Client: The surface this minibinder covers combines a helical face with a neighbouring loop rich in glutamates. The target is aralkylamine N-acetyltransferase from Galerucinae.

Target sequence: MTSPTEKSYKIRDATKADRDAIVEFLRISFFRDEPLNAFLELVTEENPTCETLEEFTVGHIPNGINLVAIHNDQIVGLILSTPLEKVQEEQYDCKNEKYNKLVRLLDYAAKHADPFVIYPSSTKGISVQVISVRKDFTGRGLAVELLQKTCDLAQQQGYDFVEIACTSLYSAKLSEKLNFDLKYSLKYTDYKENGEIVFKPESPHTTLNVYLKKL

Starting binder: RRYTRDELRSAARFLVASGYDASPLGLDPQSDEFLDLLRRAVETGDAAIIGAVLTPNEFRLVRRFLRSFR

Modelled complex:
Amino acid sequence: MTSPTEKSYKIRDATKADRDAIVEFLRISFFRDEPLNAFLELVTEENPTCETLEEFTVGHIPNGINLVAIHNDQIVGLILSTPLEKVQEEQYDCKNEKYNKLVRLLDYAAKHADPFVIYPSSTKGISVQVISVRKDFTGRGLAVELLQKTCDLAQQQGYDFVEIACTSLYSAKLSEKLNFDLKYSLKYTDYKENGEIVFKPESPHTTLNVYLKKL
Amino acid sequence: RRYTRDELRSAARFLVASGYDASPLGLDPQSDEFLDLLRRAVETGDAAIIGAVLTPNEFRLVRRFLRSFR
Repeated sequence: MTSPTEKSYKIRDATKADRDAIVEFLRISFFRDEPLNAFLELVTEENPTCETLEEFTVGHIPNGINLVAIHNDQIVGLILSTPLEKVQEEQYDCKNEKYNKLVRLLDYAAKHADPFVIYPSSTKGISVQVISVRKDFTGRGLAVELLQKTCDLAQQQGYDFVEIACTSLYSAKLSEKLNFDLKYSLKYTDYKENGEIVFKPESPHTTLNVYLKKL
Repeated sequence: RRYTRDELRSAARFLVASGYDASPLGLDPQSDEFLDLLRRAVETGDAAIIGAVLTPNEFRLVRRFLRSFR
């Protein structure tokens, strides 16, 4: 029944012109479905936007390495990543406290797997922020292809490593498949602020795993 | 470090989305006047210029965001 071309896609670089379409895609996918976003309810059906999350996620495009998979003029998958340089992360607070909680967790994890300590001769890397595939295009190797192309482009562009902070079992398995090295693992039940567990995402997501790949 | 006008517009949008209030300056955060002030603050690192536009928290927030343009 289904011909090969009915589910074909072409992968290309994202441009500034793609930002609105990328945000629309993410509002019904990663922003709702990523285990920490889902737990925090940063985006819901009733409140489908989170401007701070949106601007942080797409505001860098096209800087870094950003790819979209296109089928019938629609985004069916994407990977967004930003440059990472050796800098001291300083705490800040934005107006959205749920977003602040997310940033504090990611910063905590980053301190325990600092890529510039792990790879002391390195000066820059690529940090993958989002990998998302539309549900009807899953199971076809698209996420693998997006991550592999990101690694290839990062190497061609002179980045020293690729980093992924995997919040889900799926992204952890994807990273393992592409020969990323696990450098830090944090059970969500071990992460506390003021003595209280902050994140309790749904099963089966129990750990945040930081993966690195030296290029 | 020099930032393009587009990068400064993105940074200003991120500041506002994060709770920045430009009312004390009487400027639209997307205006050329505001973007010029922001540019001077982030490119020079001059504490007097920074303090005229941004709190310490807001400066850290925008500086962190602008790192994504490296």

How do they fit together?

Consultant: The binder's first helix runs from target K16 and R19 across E55 and F56. Its fourth helix lines the loop, offering arginines to target E89 and E90. All structures and binding effects here are computed estimates that still need experimental confirmation.

Client: The starting binder is our reference, and the first candidate is L61→F + R67→A. Binder L61 rests against target Y92 and C94, while R67 touches target V87 and pairs with E89. Is predicted binding tightened or loosened?

Consultant: Loosened, by the look of it, and no reliable bound arrangement emerges. Alanine cannot keep the salt bridge, and phenylalanine may crowd the loop, but their effects are not separated.

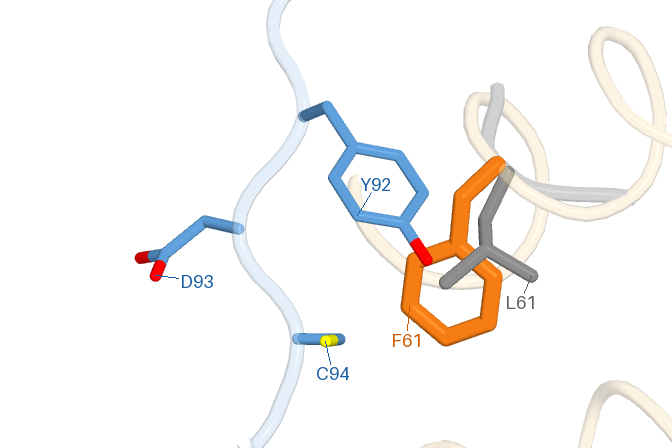
L61→F beside target Y92, D93 and C94, with the old side chain gray, the new one orange and target residues blue. Each close-up shows one of several predicted models, with close polar atoms joined by dashes; the discussion ignores those that don't recur across predictions.

Client: Binder A17 touches target E51 and hydrogen-bonds through its backbone to T52; S18 meets target C94 and the K95 backbone. Does A17→E + S18→N reduce predicted binding?

Consultant: Yes, sharply, leaving the binder's placement uncertain. Glutamate probably meets repulsion from target E51 and E55, and both replacements need more room.

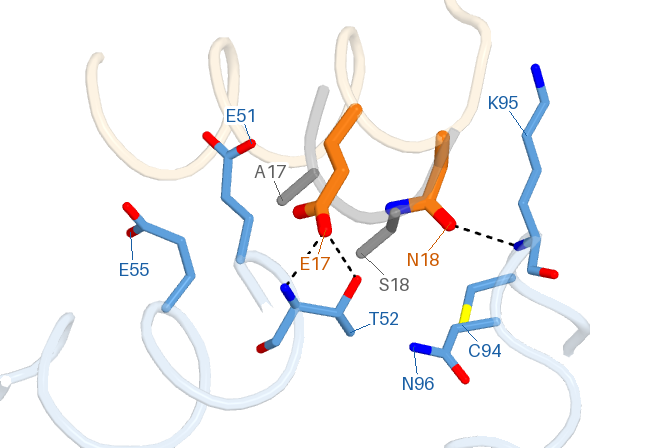
A17→E + S18→N near target E51, T52, E55, C94 and K95.

Client: Binder F14 lies against target E55 and F56, and F65 against target F56 and G59. Does F14→K + F65→E undermine what the reference does well?

Consultant: Yes, predicted binding suffers badly, with no convincing complex. These rings seem to form a nonpolar patch over target F56, where charges would be costly to bury.

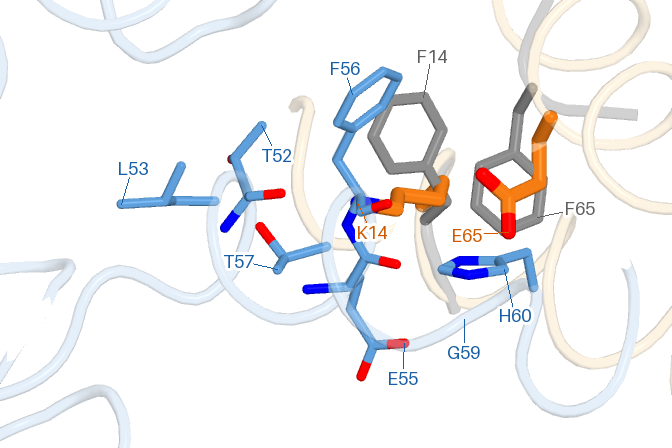
F14→K + F65→E overlaid on the reference pose, near target E55, F56 and G59.

Client: Binder D6 pairs with target K16, G19 grazes target K95, and F69 covers target G59, H60 and N63. Your verdict on D6→E + G19→A + F69→V: tighter, looser or the same?

Consultant: Much looser, the prediction says, with no settled fit. Valine may cover too little of the ring's footprint, though the longer acid or the less flexible binder loop could also matter.

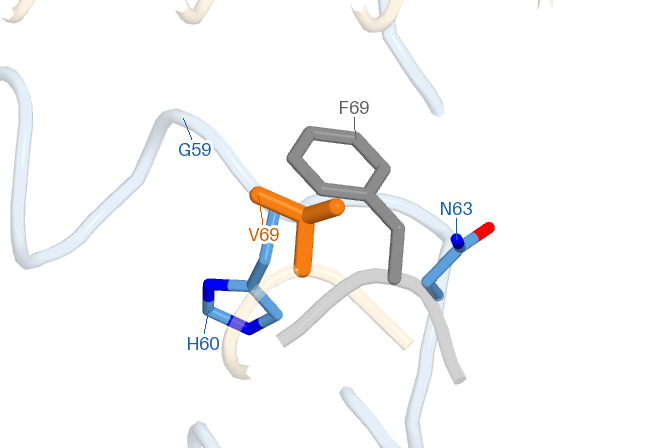
F69→V overlaid on the reference pose, beside target G59, H60 and N63.

Client: Binder R60 touches target E90 and hydrogen-bonds to the Q91 backbone; L61 sits on target Y92 and C94. Briefly, R60→V + L61→M and binding?

Consultant: A predicted improvement, so this becomes the reference. V60 contacts target E90 and Y92, M61 leans on that same tyrosine, and binder R64 gains a hydrogen bond to the target's E90 backbone. The pair may let the helix settle better against the loop.

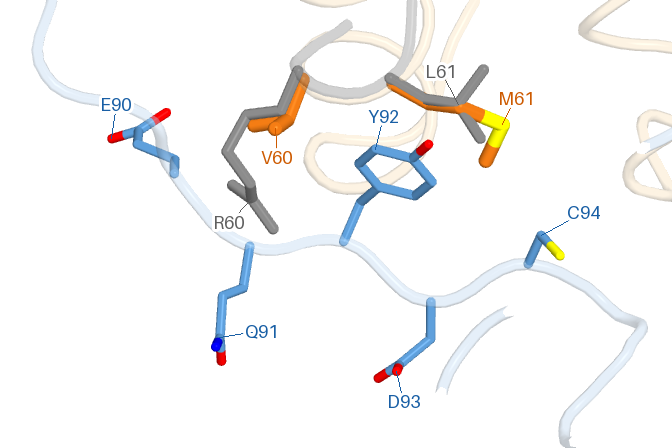
R60→V + L61→M along the target stretch from E90 to C94.

Client: Binder R13 forms a salt bridge with target E55 but lies near the like-charged target R19; F65 touches target G59. Is the R13→I + F65→I candidate worse at binding than the reference?

Consultant: Yes, it is predicted to be far worse, and cannot be placed reliably. Any relief from repulsion is probably outweighed by giving up the salt bridge, the aromatic ring or both.

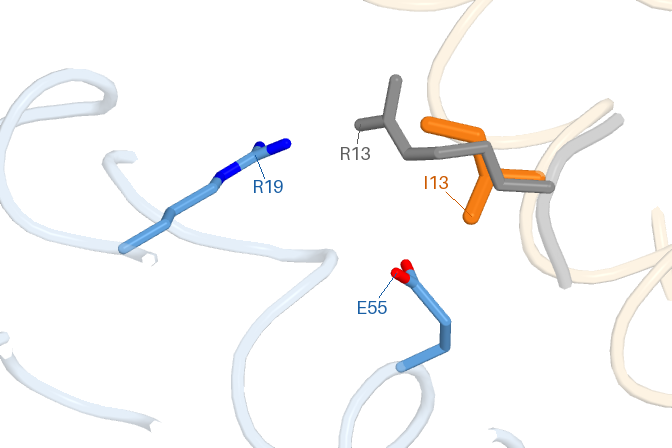
R13→I beside target R19 and E55.

Client: Binder R63 only brushes target E90, while R67 contacts target V87 and pairs with E89. With R63→M + R67→Y, is modelled binding tightened or loosened?

Consultant: Greatly loosened, it appears, with no clear docking position. Removing positive charges likely weakens attraction to the acidic loop.

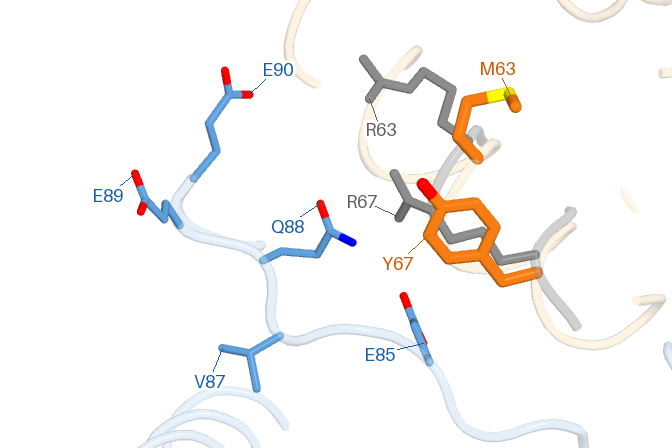
R63→M + R67→Y near target E85, V87, E89 and E90.

Client: Binder D6 pairs with target K16, and A17 sits against target E51 and T52. Does D6→N + A17→R reduce expected binding?

Consultant: Yes, severely, and the complex is poorly defined. Asparagine forfeits the salt bridge. Arginine looks attractive near target glutamates, but may be too large for alanine's place.

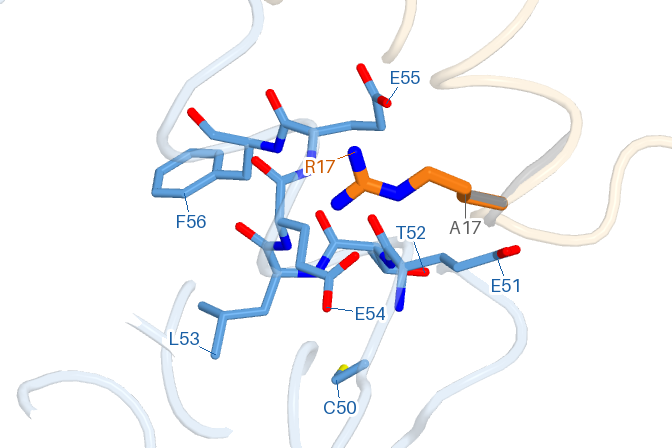
A17→R overlaid on the reference pose, near target E51, T52, E54 and E55.

Client: Binder N57 touches target Y92 and hydrogen-bonds to the D93 backbone; V60 contacts target E90 and Y92. Does N57→S + V60→R undermine the reference's hold?

Consultant: Yes, predicted binding falls steeply, without a trustworthy pose. Serine may be too short to support target Y92, although this candidate cannot separate that from the return to arginine.

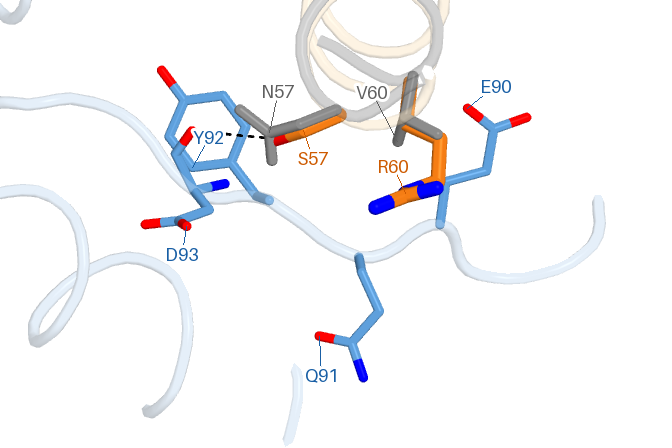
N57→S + V60→R beside target E90, Q91, Y92 and D93.

Client: Binder V60 meets target E90 and Y92, while S68 touches target T82 and bonds through its backbone to target N63. Your verdict on V60→R + S68→R: tighter, looser or the same?

Consultant: Tighter in the prediction, and both mutations carry forward. R60 regains its hydrogen bond to the target's Q91 backbone. R68 reaches target F56, lying against it and hydrogen-bonding to its backbone, and binder R67 adds a salt bridge to target E90. Since V60→R also appears in the previous candidate, the longer reach at 68 is a plausible explanation.

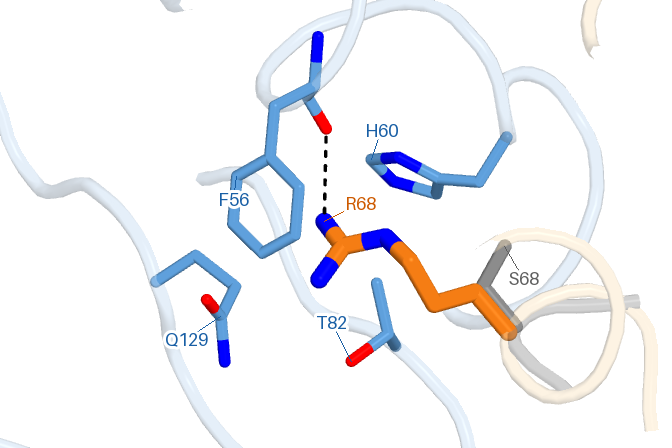
S68→R among target F56, H60, T82 and Q129.

Client: Binder A17 meets target E51 and T52, and M61 now touches target Y92 and C94. Briefly, A17→S + M61→L and binding?

Consultant: The pair is predicted to impair it. S17 adds packing against target T52 and L61 keeps methionine's partners, so local contacts explain little. Elsewhere, binder R67 loses its salt bridge to target E90, which may contribute.

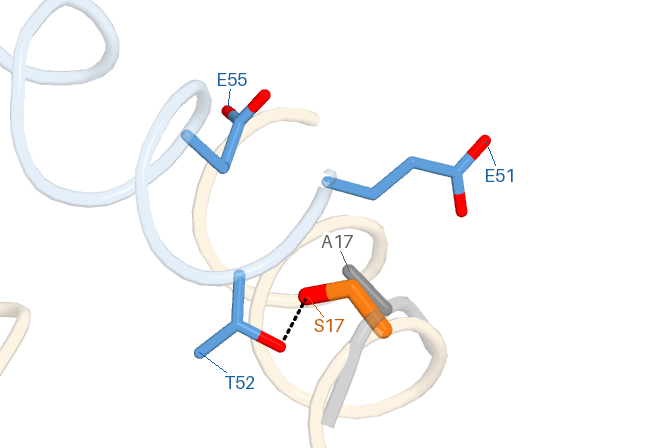
A17→S beside target E51, T52 and E55.

Client: Binder A48 has no lasting target contact, M61 touches target Y92 and C94, and R68 engages target F56 and N63. Is A48→E + M61→H + R68→F worse at binding than the reference?

Consultant: Yes, far worse as modelled. E48 stays unengaged, and H61 keeps target C94 but loses Y92. F68 fits against target F56, H60 and T82 without arginine's hydrogen bonds. Those losses, with reduced packing by binder D6, R64 and F69, may explain the drop.

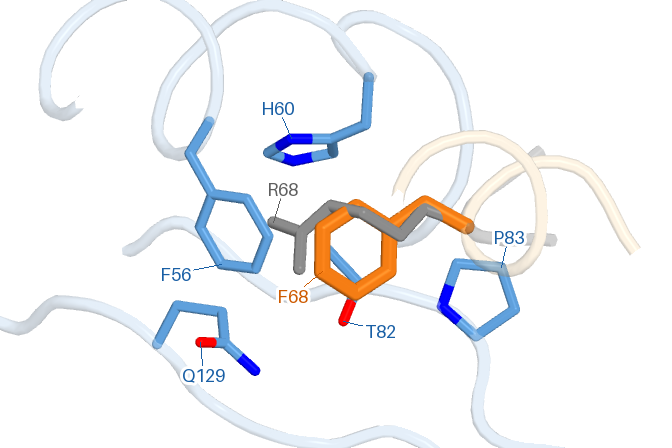
R68→F among target F56, H60, T82 and P83.

Client: Binder A17 adjoins target E51 and T52; N57 holds target Y92 and the D93 backbone. With A17→N + N57→Y, is predicted binding tightened or loosened?

Consultant: Loosened a great deal, with no dependable placement. Both mutations add bulk where the chains approach closely, so crowding is a reasonable guess.

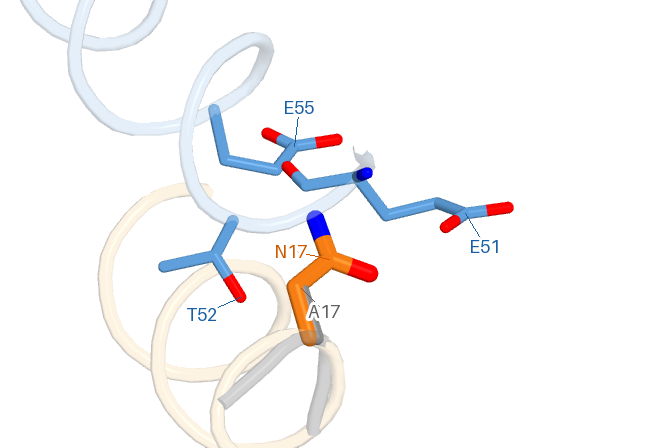
A17→N overlaid on the reference pose, beside target E51, T52 and E55.

Client: Binder R9 and V53 make no consistent target contact, while R68 engages target F56 and N63. Does R9→E + V53→I + R68→Q reduce binding?

Consultant: No, it increases predicted binding and becomes the reference. Q68 keeps the hydrogen bonds to the target's F56 backbone and N63, while nestling against F56, H60 and T82. E9 just grazes target K16, I53 remains unengaged, and binder R64 loses its bond to the target's E90 backbone. Glutamine's fit is the most visible explanation, but altered charge or internal packing could share the credit.

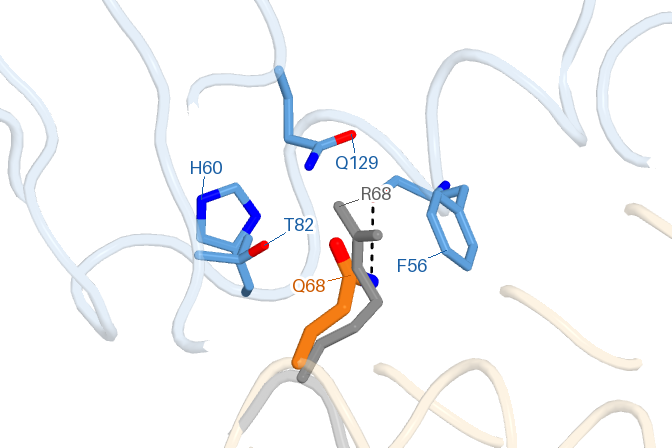
R68→Q among target F56, H60, T82 and Q129.

Client: Binder R63 now pairs with target E90, and F65 covers target F56 and G59. Your verdict on R63→Y + F65→Q: tighter, looser or the same?

Consultant: Looser, as computed. Y63 finds no stable partner. Q65 touches target F56 and hydrogen-bonds to the E55 backbone, but binder S10 loses its bond to target R19 and its packing against G59. The new bond apparently cannot repay these losses and the missing salt bridge.

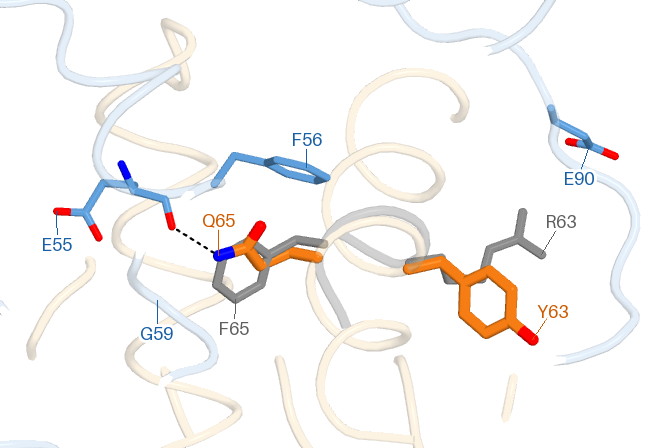
R63→Y + F65→Q near target E55, F56, G59 and E90.

Client: Binder R13 pairs with target E55 near R19, and M61 rests on target Y92. Briefly, R13→Y + M61→A and binding?

Consultant: A large predicted impairment, with the bound position unresolved. Tyrosine cannot replace the charge pairing, and alanine probably leaves a gap beside target Y92.

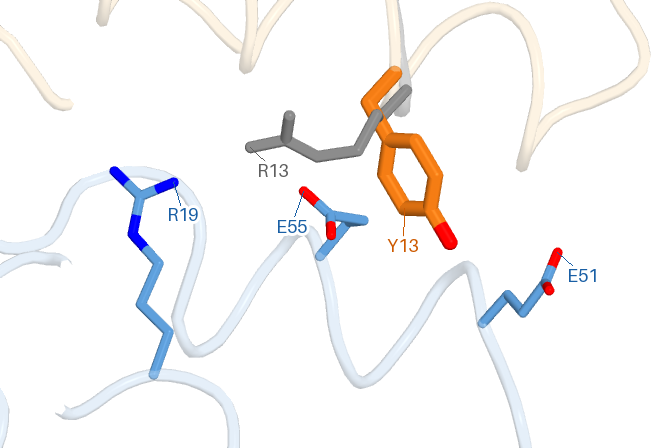
R13→Y near target R19, E51 and E55.

Client: Binder S18 bonds backbone to backbone with target K95, and R60 meets target E90 and Q91. Binder R64 touches target Y92 and pairs with E89 and D107. Does S18→W + R60→L + R64→E undermine the reference's hold?

Consultant: Yes, expected binding drops heavily, and no credible complex emerges. Reversing the charge at 64 likely turns attraction into repulsion, and tryptophan may not fit serine's space.

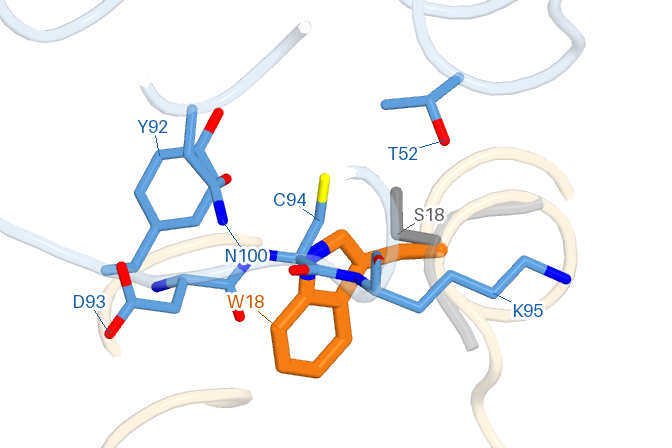
S18→W overlaid on the reference pose, near target T52, Y92, C94 and K95.

Client: Binder N57 and M61 both touch target Y92, with N57 also bonding to D93; Q68 contacts target F56, H60, N63 and T82. Is N57→S + M61→F + Q68→F worse at binding than the reference?

Consultant: Yes, far worse by prediction. S57 keeps the bond to the target's D93 backbone but loses Y92, while F61 spreads across target Y92, D93 and C94. F68 retains the packing without the hydrogen bonds. Both candidates containing F68 fare poorly, suggesting those bonds matter, though neither isolates the mutation.

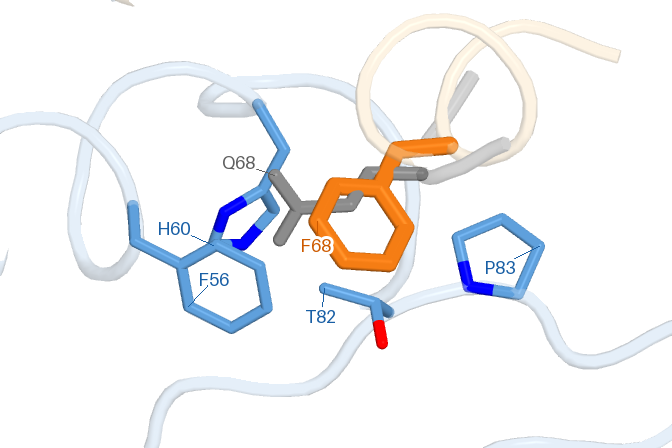
Q68→F among target F56, H60, T82 and P83.

Client: Which design comes out best overall?

Consultant: The one carrying R9→E + V53→I + L61→M + S68→Q relative to the start, with arginine restored at 60. It is predicted to bind far better than the starting binder, with a confidently modelled interface.

Its sequence: RRYTRDELESAARFLVASGYDASPLGLDPQSDEFLDLLRRAVETGDAAIIGAILTPNEFRMVRRFLRQFR

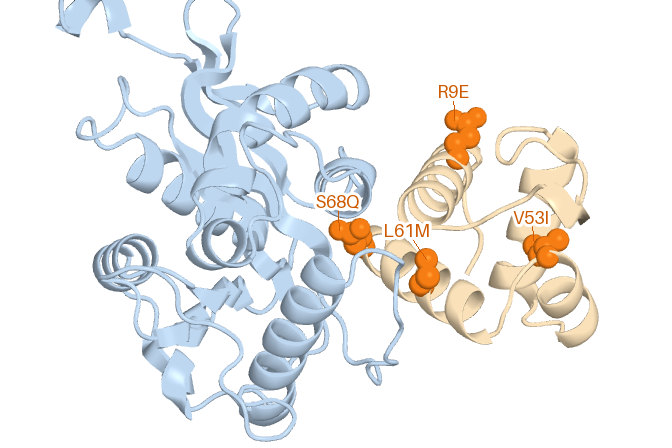
The whole final complex, with the target pale blue, the binder pale orange and side chains that differ from the start as orange spheres.

Client: What does this target want from a binder?

Consultant: The predictions favor a nonpolar centre bordered by matched charges. Binder F14 and F65 cover target F56, and F69 lies against target H60 and N63. Binder arginines at 63, 64, 67 and 70 complement the acidic loop, while D6 pairs with target K16 and R13 with target E55.

Around target Y92, they favor asparagine at binder position 57 and flexible methionine at 61; both valine and arginine at 60 appear in improved candidates. At 68, they favor a long hydrogen-bond donor that reaches the target's F56 backbone, with glutamine in the best design.

They argue against enlarging binder A17 or S18, replacing the interface phenylalanines, removing the salt-bridging arginines or putting phenylalanine at 68. Because every candidate combines mutations, each of these preferences remains an inference.